# Mutating a minibinder against unsaturated rhamnogalacturonyl hydrolase

The target is unsaturated rhamnogalacturonyl hydrolase from Bacillota. The site is mostly loops, with a short stretch of strand, and an 89-residue minibinder meets it chiefly through helices 3 and 4. Nothing here is measured: structures and binding effects alike are model predictions.

Target sequence: MLEMVKEAEYELLHYPKRSKLKRGMKTLAGRKQEPADKINWPNGLLAKSLVDYYMQNKNSEEARIIIKCLQKYYDRWIKKGCKMHYLDDAFSGMALIDLHAITGEEKYKKAADAMFHYLMEHETDRAGSFPYRPKQKTDYIFADGIGLVCPFLCKYGSTYQDINALNLAVTQIQNFISKGMDEKTGLPYHGYHYESGVKYGIIGWGRAVGWLMIGMAESLAYMEQSNPSYEVIKQAYRRIVDKVEAYQLEGGLYSWQLGAKEGPADTSATAMILYAIARSLDTKVLIGIHKSRMMRGREALWNCVKEGKIYGCLAECHGFSMYPQVYGAYPWSLGPALSLFVMTKEQEA

Starting binder: MEVEISVDMSAKELAEILRSASKEELLEALSRIRRKRRKGKLPLKEASMLIEIIYYMMQNRDRPIDEYVRYFETVMEGLEYGEEFEEEE

Folding the sequences together gives this model.
Amino acid sequence: MLEMVKEAEYELLHYPKRSKLKRGMKTLAGRKQEPADKINWPNGLLAKSLVDYYMQNKNSEEARIIIKCLQKYYDRWIKKGCKMHYLDDAFSGMALIDLHAITGEEKYKKAADAMFHYLMEHETDRAGSFPYRPKQKTDYIFADGIGLVCPFLCKYGSTYQDINALNLAVTQIQNFISKGMDEKTGLPYHGYHYESGVKYGIIGWGRAVGWLMIGMAESLAYMEQSNPSYEVIKQAYRRIVDKVEAYQLEGGLYSWQLGAKEGPADTSATAMILYAIARSLDTKVLIGIHKSRMMRGREALWNCVKEGKIYGCLAECHGFSMYPQVYGAYPWSLGPALSLFVMTKEQEA
Amino acid sequence: MEVEISVDMSAKELAEILRSASKEELLEALSRIRRKRRKGKLPLKEASMLIEIIYYMMQNRDRPIDEYVRYFETVMEGLEYGEEFEEEE
Repeated sequence: MLEMVKEAEYELLHYPKRSKLKRGMKTLAGRKQEPADKINWPNGLLAKSLVDYYMQNKNSEEARIIIKCLQKYYDRWIKKGCKMHYLDDAFSGMALIDLHAITGEEKYKKAADAMFHYLMEHETDRAGSFPYRPKQKTDYIFADGIGLVCPFLCKYGSTYQDINALNLAVTQIQNFISKGMDEKTGLPYHGYHYESGVKYGIIGWGRAVGWLMIGMAESLAYMEQSNPSYEVIKQAYRRIVDKVEAYQLEGGLYSWQLGAKEGPADTSATAMILYAIARSLDTKVLIGIHKSRMMRGREALWNCVKEGKIYGCLAECHGFSMYPQVYGAYPWSLGPALSLFVMTKEQEA
Repeated sequence: MEVEISVDMSAKELAEILRSASKEELLEALSRIRRKRRKGKLPLKEASMLIEIIYYMMQNRDRPIDEYVRYFETVMEGLEYGEEFEEEE
């Protein structure tokens, strides 16, 4: 596990890596270049996993190193003015709120406020849902957005007593459950066109499932049970879990697209789905019958770790519906897997 | 008997070919596309599009043909819109 922590620290400060040639080509074509140290969602997953490790290991030398690493990541972005470029930058708000609580430094609270302000001013469709990439696909609501945005909104709303943040998250979740699900299978599409309602992408893309489940699991973790929407979302989440678990492969992993039983298995889909289930077992949203399947998958996922890296991770989706069949070691397996292993660590001799 | 598809086909042509293919024929086509990709004979972006289309078809064999056509049109738009894939070692 410590090798994974060190890998997450390294990746948090260096991902994404871009070749100098490709950066030069984008500049020559006049396209906007992303700053090397800007906040982004893959690093948000890594930052969260590091905070999760920190919370279980506060007295270690590694805990001090983790806090300095997190400060380096967030301080760079804060110094540049807390600029948000995309909705999915919001996932970095998860560890940011914790960093405020851990350090007491007001700059982290102000940065979280800036992130929430961006979301409050972001365009929506008529139902109140966020289009995922307004500049590229302004007409589409994606499952990814549920997992990338709603956990921050609920954590922010709970931590800082802001009902508007909670209501915004509830709106995103309820709209996607109503409009983005395949009736026959009970699994999500990647997304939907919000004007026409036409579904977008394949059914049961492993990370779309993972993001939806993380979004719902984390939001339920921060919502008060007295919230009128809590029970409705919880029951919808439980139904989704039941449908998803039917697709767990014999070895314990999940495929890149749940119905593709021949694989390849995808460690990012696996890590995200299992993390959501483990989180939900911890918060009592799920009951103990889910534990044995989760632990079997957790052990299978552990066997994919080599020298602190987790392999078998499906590459990033391109064009919002293209799922390149390239497998490697990427932050979106490493982060959720580390968070899962921290949460499920046994305290044996 | 052998299913051959390419990115140069229309969404309607793809839908007609793939809707009539058996699951075994779709798996064989998938294997051929993956082999071409490994040998560098098919660009990663094109291979990914064809693989997605095959998996959608294997998953959705009982749907009206116009639903396949609409979905494949969406996937083909992604091919035109997406950034160049970065290959990492």

Each variant is built on the running best and compared with it. All mutations are in the binder.

## 1. E52R and E67P

The predicted effect of E52R with E67P is negative. Glu52 on helix 3 packs against the target's Ile202 and Tyr323, while Glu67 on helix 4 only grazes Tyr189. The variant has no reliable pose, so I can only suspect that arginine crowds the site or proline disturbs the helix.

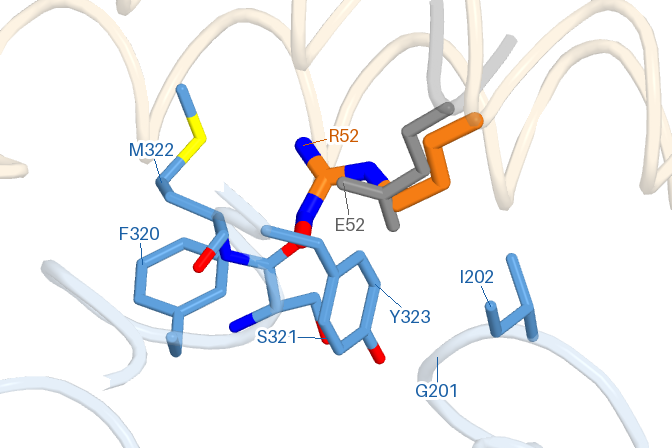
E52R near the target's Ile202 and Tyr323, with the old side chain gray, the new one orange and target residues blue. In every panel, a dashed line is a polar contact in that particular model; the description keeps to bonds found in a majority of the models.

## 2. R34K and Y81N

R34K with Y81N comes out level in the prediction. Arg34 on helix 2 loses its faint contact with the target's Gly263 and Pro264, and Tyr81 on helix 4 its packing against Lys137. The binder shifts, and a new salt bridge from its Lys23 to the target's Glu262 may help compensate.

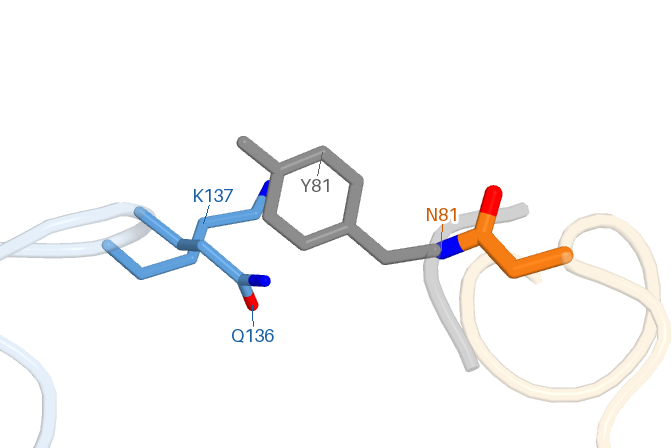
Y81N beside the target's Gln136 and Lys137.

## 3. Q59T

Q59T is expected neither to help nor to hurt. Gln59 on helix 3 hydrogen-bonds to the backbone of the target's Ile203. In a shifted pose, threonine instead bonds to Gln257 and rests on Gly259, apparently an even trade.

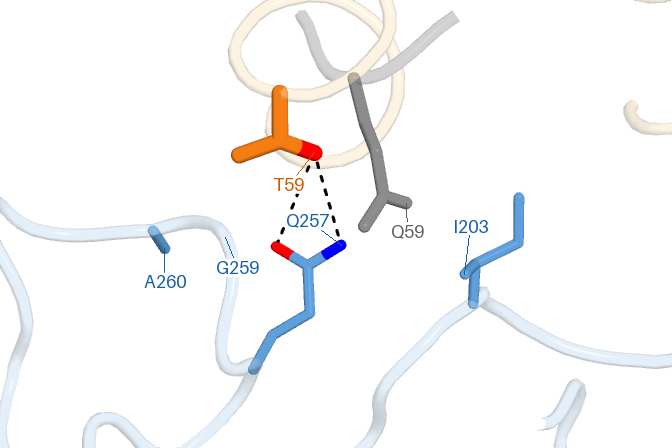
Q59T among the target's Ile203, Gln257 and Gly259.

## 4. I53A

With I53A, predicted binding is about unchanged. Ile53 on helix 3 has no consistent target contact to lose, but the variant's pose is too uncertain to interpret. The starting design remains the running best.

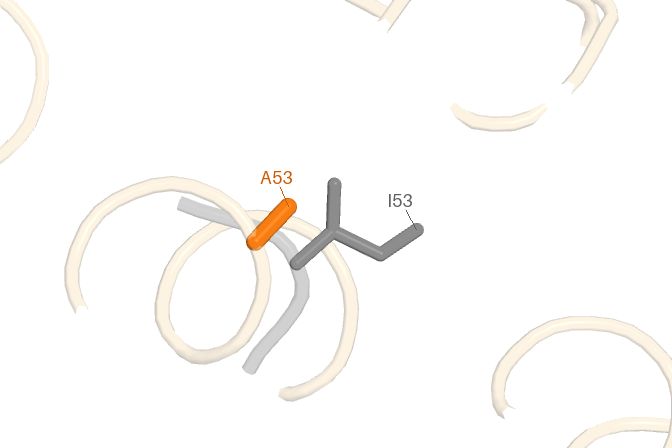
I53A, with no target residue near enough to draw.

## 5. E52Q and Y56Q

The variant with E52Q and Y56Q is expected to be a stronger binder, and becomes the running best. The pose shifts, and Gln52 keeps glutamate's packing on the target's Tyr323 while adding hydrogen bonds to the backbone of Ser321 and Tyr323. An amide can donate to backbone carbonyls, which a carboxylate cannot. A turn along helix 3, Gln56 only brushes Ile202, where tyrosine packs. The new bonds are a plausible explanation, but neither mutation is tested alone.

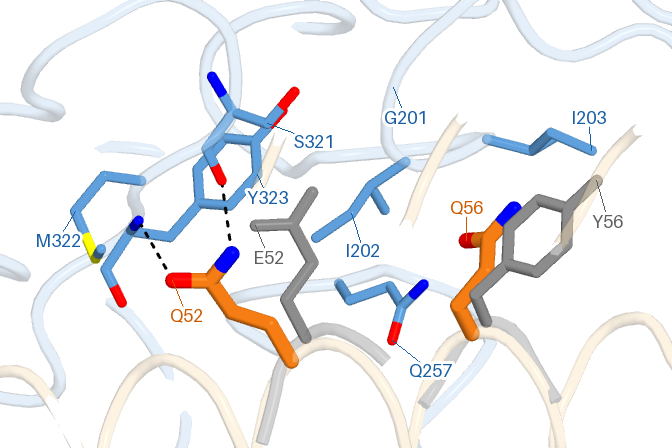
E52Q and Y56Q with the target's Ile202, Ser321 and Tyr323.

## 6. F85H and E88I

F85H and E88I, both in the binder's tail, have a neutral predicted effect. Phe85 packs on the target's His318, Met322 and Pro324, whereas histidine, in a shifted pose, just skims Gln136. Ile88 loses glutamate's slight touch on Val326. The tail's packing seems dispensable, though Gln52 gaining contact with the target's Trp256 may mask a cost.

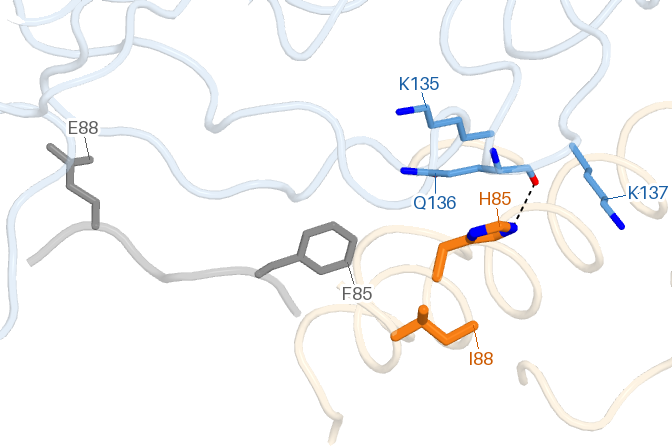
E88I and F85H near the target's Lys135, Gln136 and Lys137, with the old binder laid onto the new pose.

## 7. Y71E and E83F

Y71E with E83F comes out behind in the prediction. On helix 4, Tyr71 lies on the target's Gly201, while glutamate moves to Tyr200; Phe83 packs on His318, which Glu83 hardly reaches. The pose shifts, and the binder's Leu27, Ile51 and Tyr55 lose contacts. A charge at position 71 may suit this largely nonpolar patch poorly, but either mutation could be responsible.

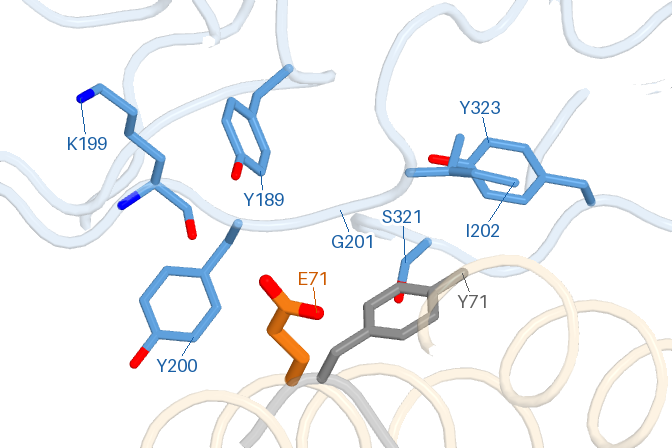
Y71E beside the target's Tyr200, Gly201 and Ile202.

## 8. L44K

L44K is expected to hurt. Leu44 on helix 3 packs on the target's Val326, and lysine finds no lasting partner. The binder shifts and gains polar contacts elsewhere, but these apparently cannot replace the hydrophobic pairing.

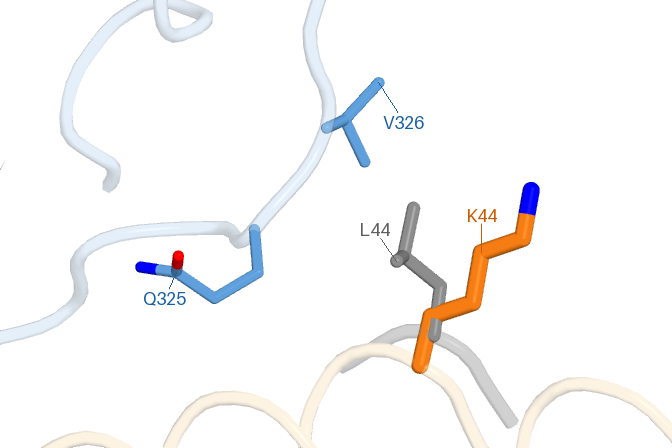
L44K next to the target's Gln325 and Val326.

## 9. Y55F

Y55F is more likely to bind, by the model, and is carried forward. On helix 3, the ring still packs on the target's Trp256 and Ala260, but the hydroxyl's bond to the Gly263 backbone is gone. The binder's Met49 also gains packing on Met322. I infer that the ring is what matters, and that the hydroxyl's bond does not repay the cost of stripping away its water.

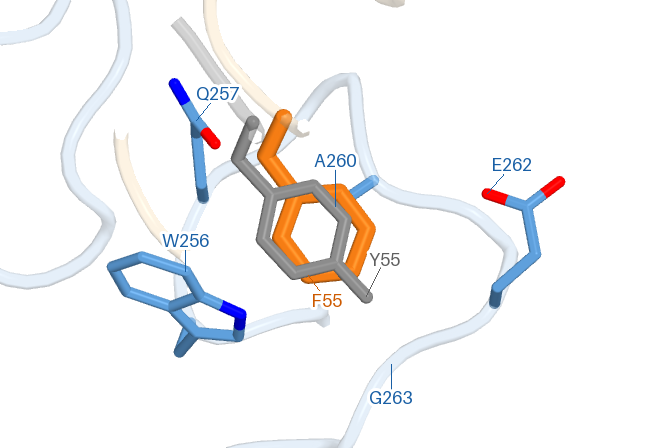
Y55F with the target's Trp256, Ala260 and Gly263.

## 10. R63D and Y71L

The predicted effect of R63D with Y71L is strongly negative. Arg63, in the loop between helices 3 and 4, forms a salt bridge with the target's Asp182 and packs on Lys184 despite their like charges. Aspartate pairs with Lys184 instead, giving up Asp182. Leu71 meets Tyr189 rather than tyrosine's partners, Gly201 and Ile202, and the binder's Met49 and Gln59 also lose contacts. Either mutation, or both, could account for the drop.

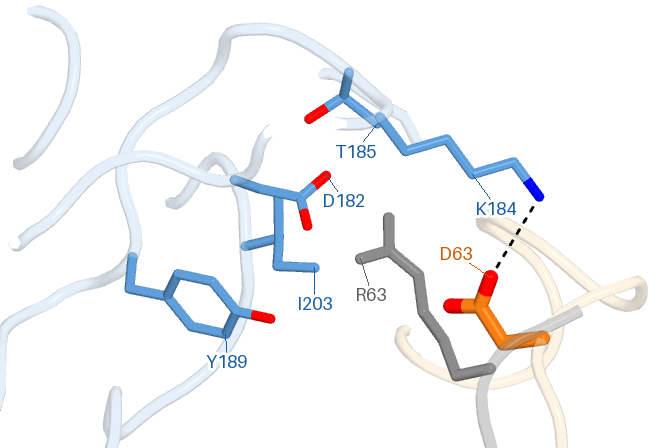
R63D near the target's Asp182 and Lys184.

## 11. E87R and E89D

E87R with E89D leaves the prediction about where it stands. Neither tail glutamate holds on to the target, nor does Asp89, and Arg87 merely brushes the target's Asn40, Tyr86 and Arg133. These positions probably lie too far out to matter.

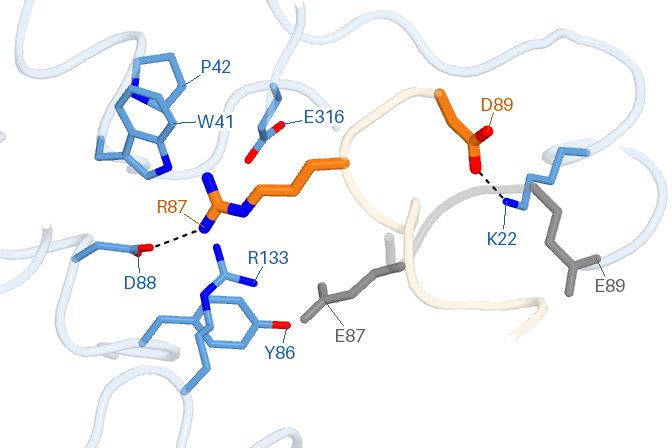
E87R and E89D near the target's Tyr86 and Arg133, with the old binder laid onto the new pose.

## 12. T74Q

T74Q is expected to help, and joins the running best. Thr74 on helix 4 scarcely reaches the target's Tyr200 and Ser321. Glutamine packs on Tyr200 and hydrogen-bonds to the backbone of Lys199 and Gly201, while its own backbone bonds to Ser321. The binder's Glu77 also gains a salt bridge with Lys137. The longer amide seems to bridge a gap, outweighing contacts lost by the binder's Lys23, Met49 and Ile51.

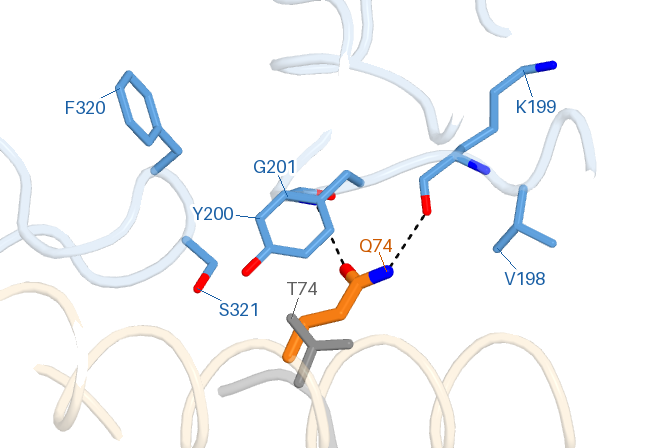
T74Q alongside the target's Lys199, Tyr200, Gly201 and Ser321.

## 13. K12R and Y71M

K12R with Y71M comes out ahead in the prediction, and both are kept. Position 12 on helix 1 has no stable target contact with either side chain. Met71 packs on the target's Ile202 and Ile203, where tyrosine covers Gly201 and Ile202, and the binder's Gln56 gains a bond to the Ile203 backbone. Flexible, unbranched methionine may fit these isoleucines in a way leucine cannot, though its effect is not isolated.

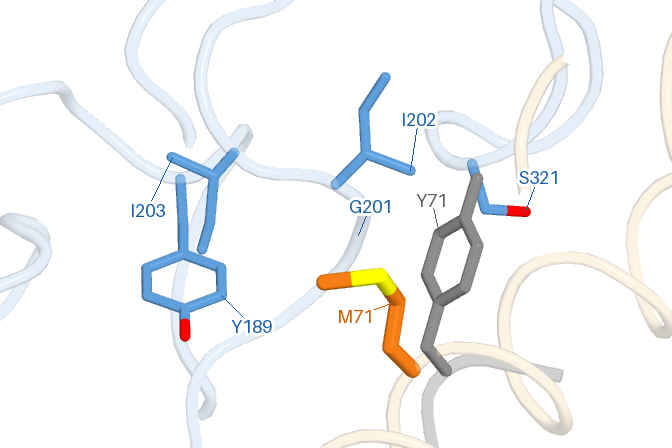
Y71M beside the target's Gly201, Ile202 and Ile203.

## 14. R70D

R70D is about as likely to bind, by the model, and is not kept. Arg70 on helix 4 packs on the target's Val198 and bonds to the Lys199 backbone; aspartate does neither. New contacts elsewhere, including the binder's Lys45 with His318, may offset the loss.

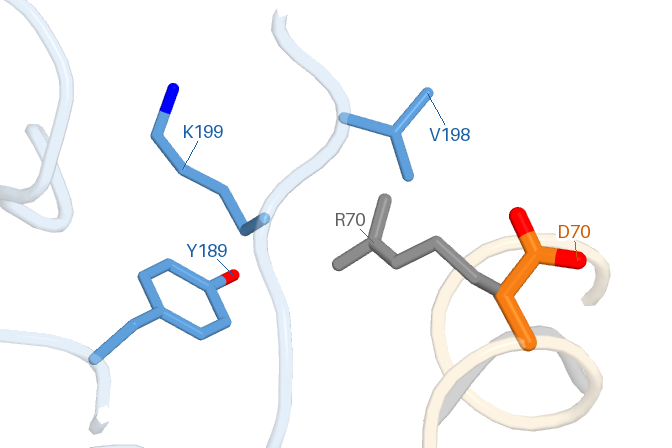
R70D near the target's Val198 and Lys199.

## What the target wants

The overall best is variant 13, carrying K12R, E52Q, Y55F, Y56Q, Y71M and T74Q. It comes out far ahead of the start in the prediction, with a confidently modelled interface.

Final binder: MEVEISVDMSARELAEILRSASKEELLEALSRIRRKRRKGKLPLKEASMLIQIIFQMMQNRDRPIDEYVRMFEQVMEGLEYGEEFEEEE

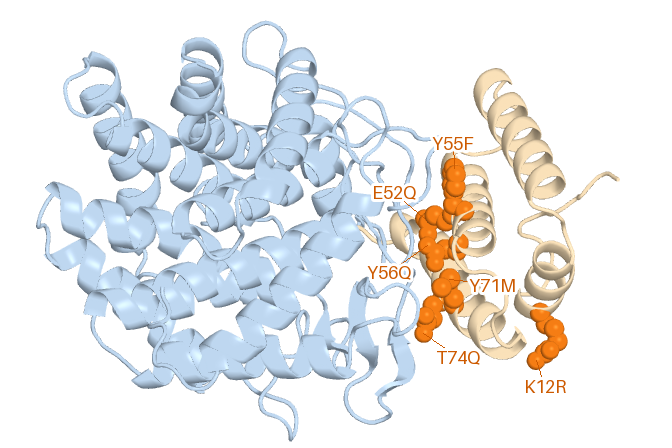
The final complex, with the target pale blue, the binder pale orange and side chains that differ from the start as orange spheres.

The predictions favor neutral amides facing the target's exposed backbone: the binder's Gln74 at Lys199 and Gly201 and, tested only as a pair, Gln52 at Ser321 and Tyr323 and Gln56 at Ile203. They also favor nonpolar side chains on the hydrophobic patches: Leu44 on the target's Val326, Phe55 on Trp256 and Ala260, and probably Met71 on Ile202 and Ile203. The binder's Arg63, paired with Asp182, looks worth keeping, while position 70 and the tail tolerate the changes tried.

The clearest things to avoid are lysine at 44 and tyrosine in place of phenylalanine at 55. Arginine at 52, proline at 67, aspartate at 63, glutamate or leucine at 71 and phenylalanine at 83 are also suspect, though each falls behind in the prediction only alongside another mutation.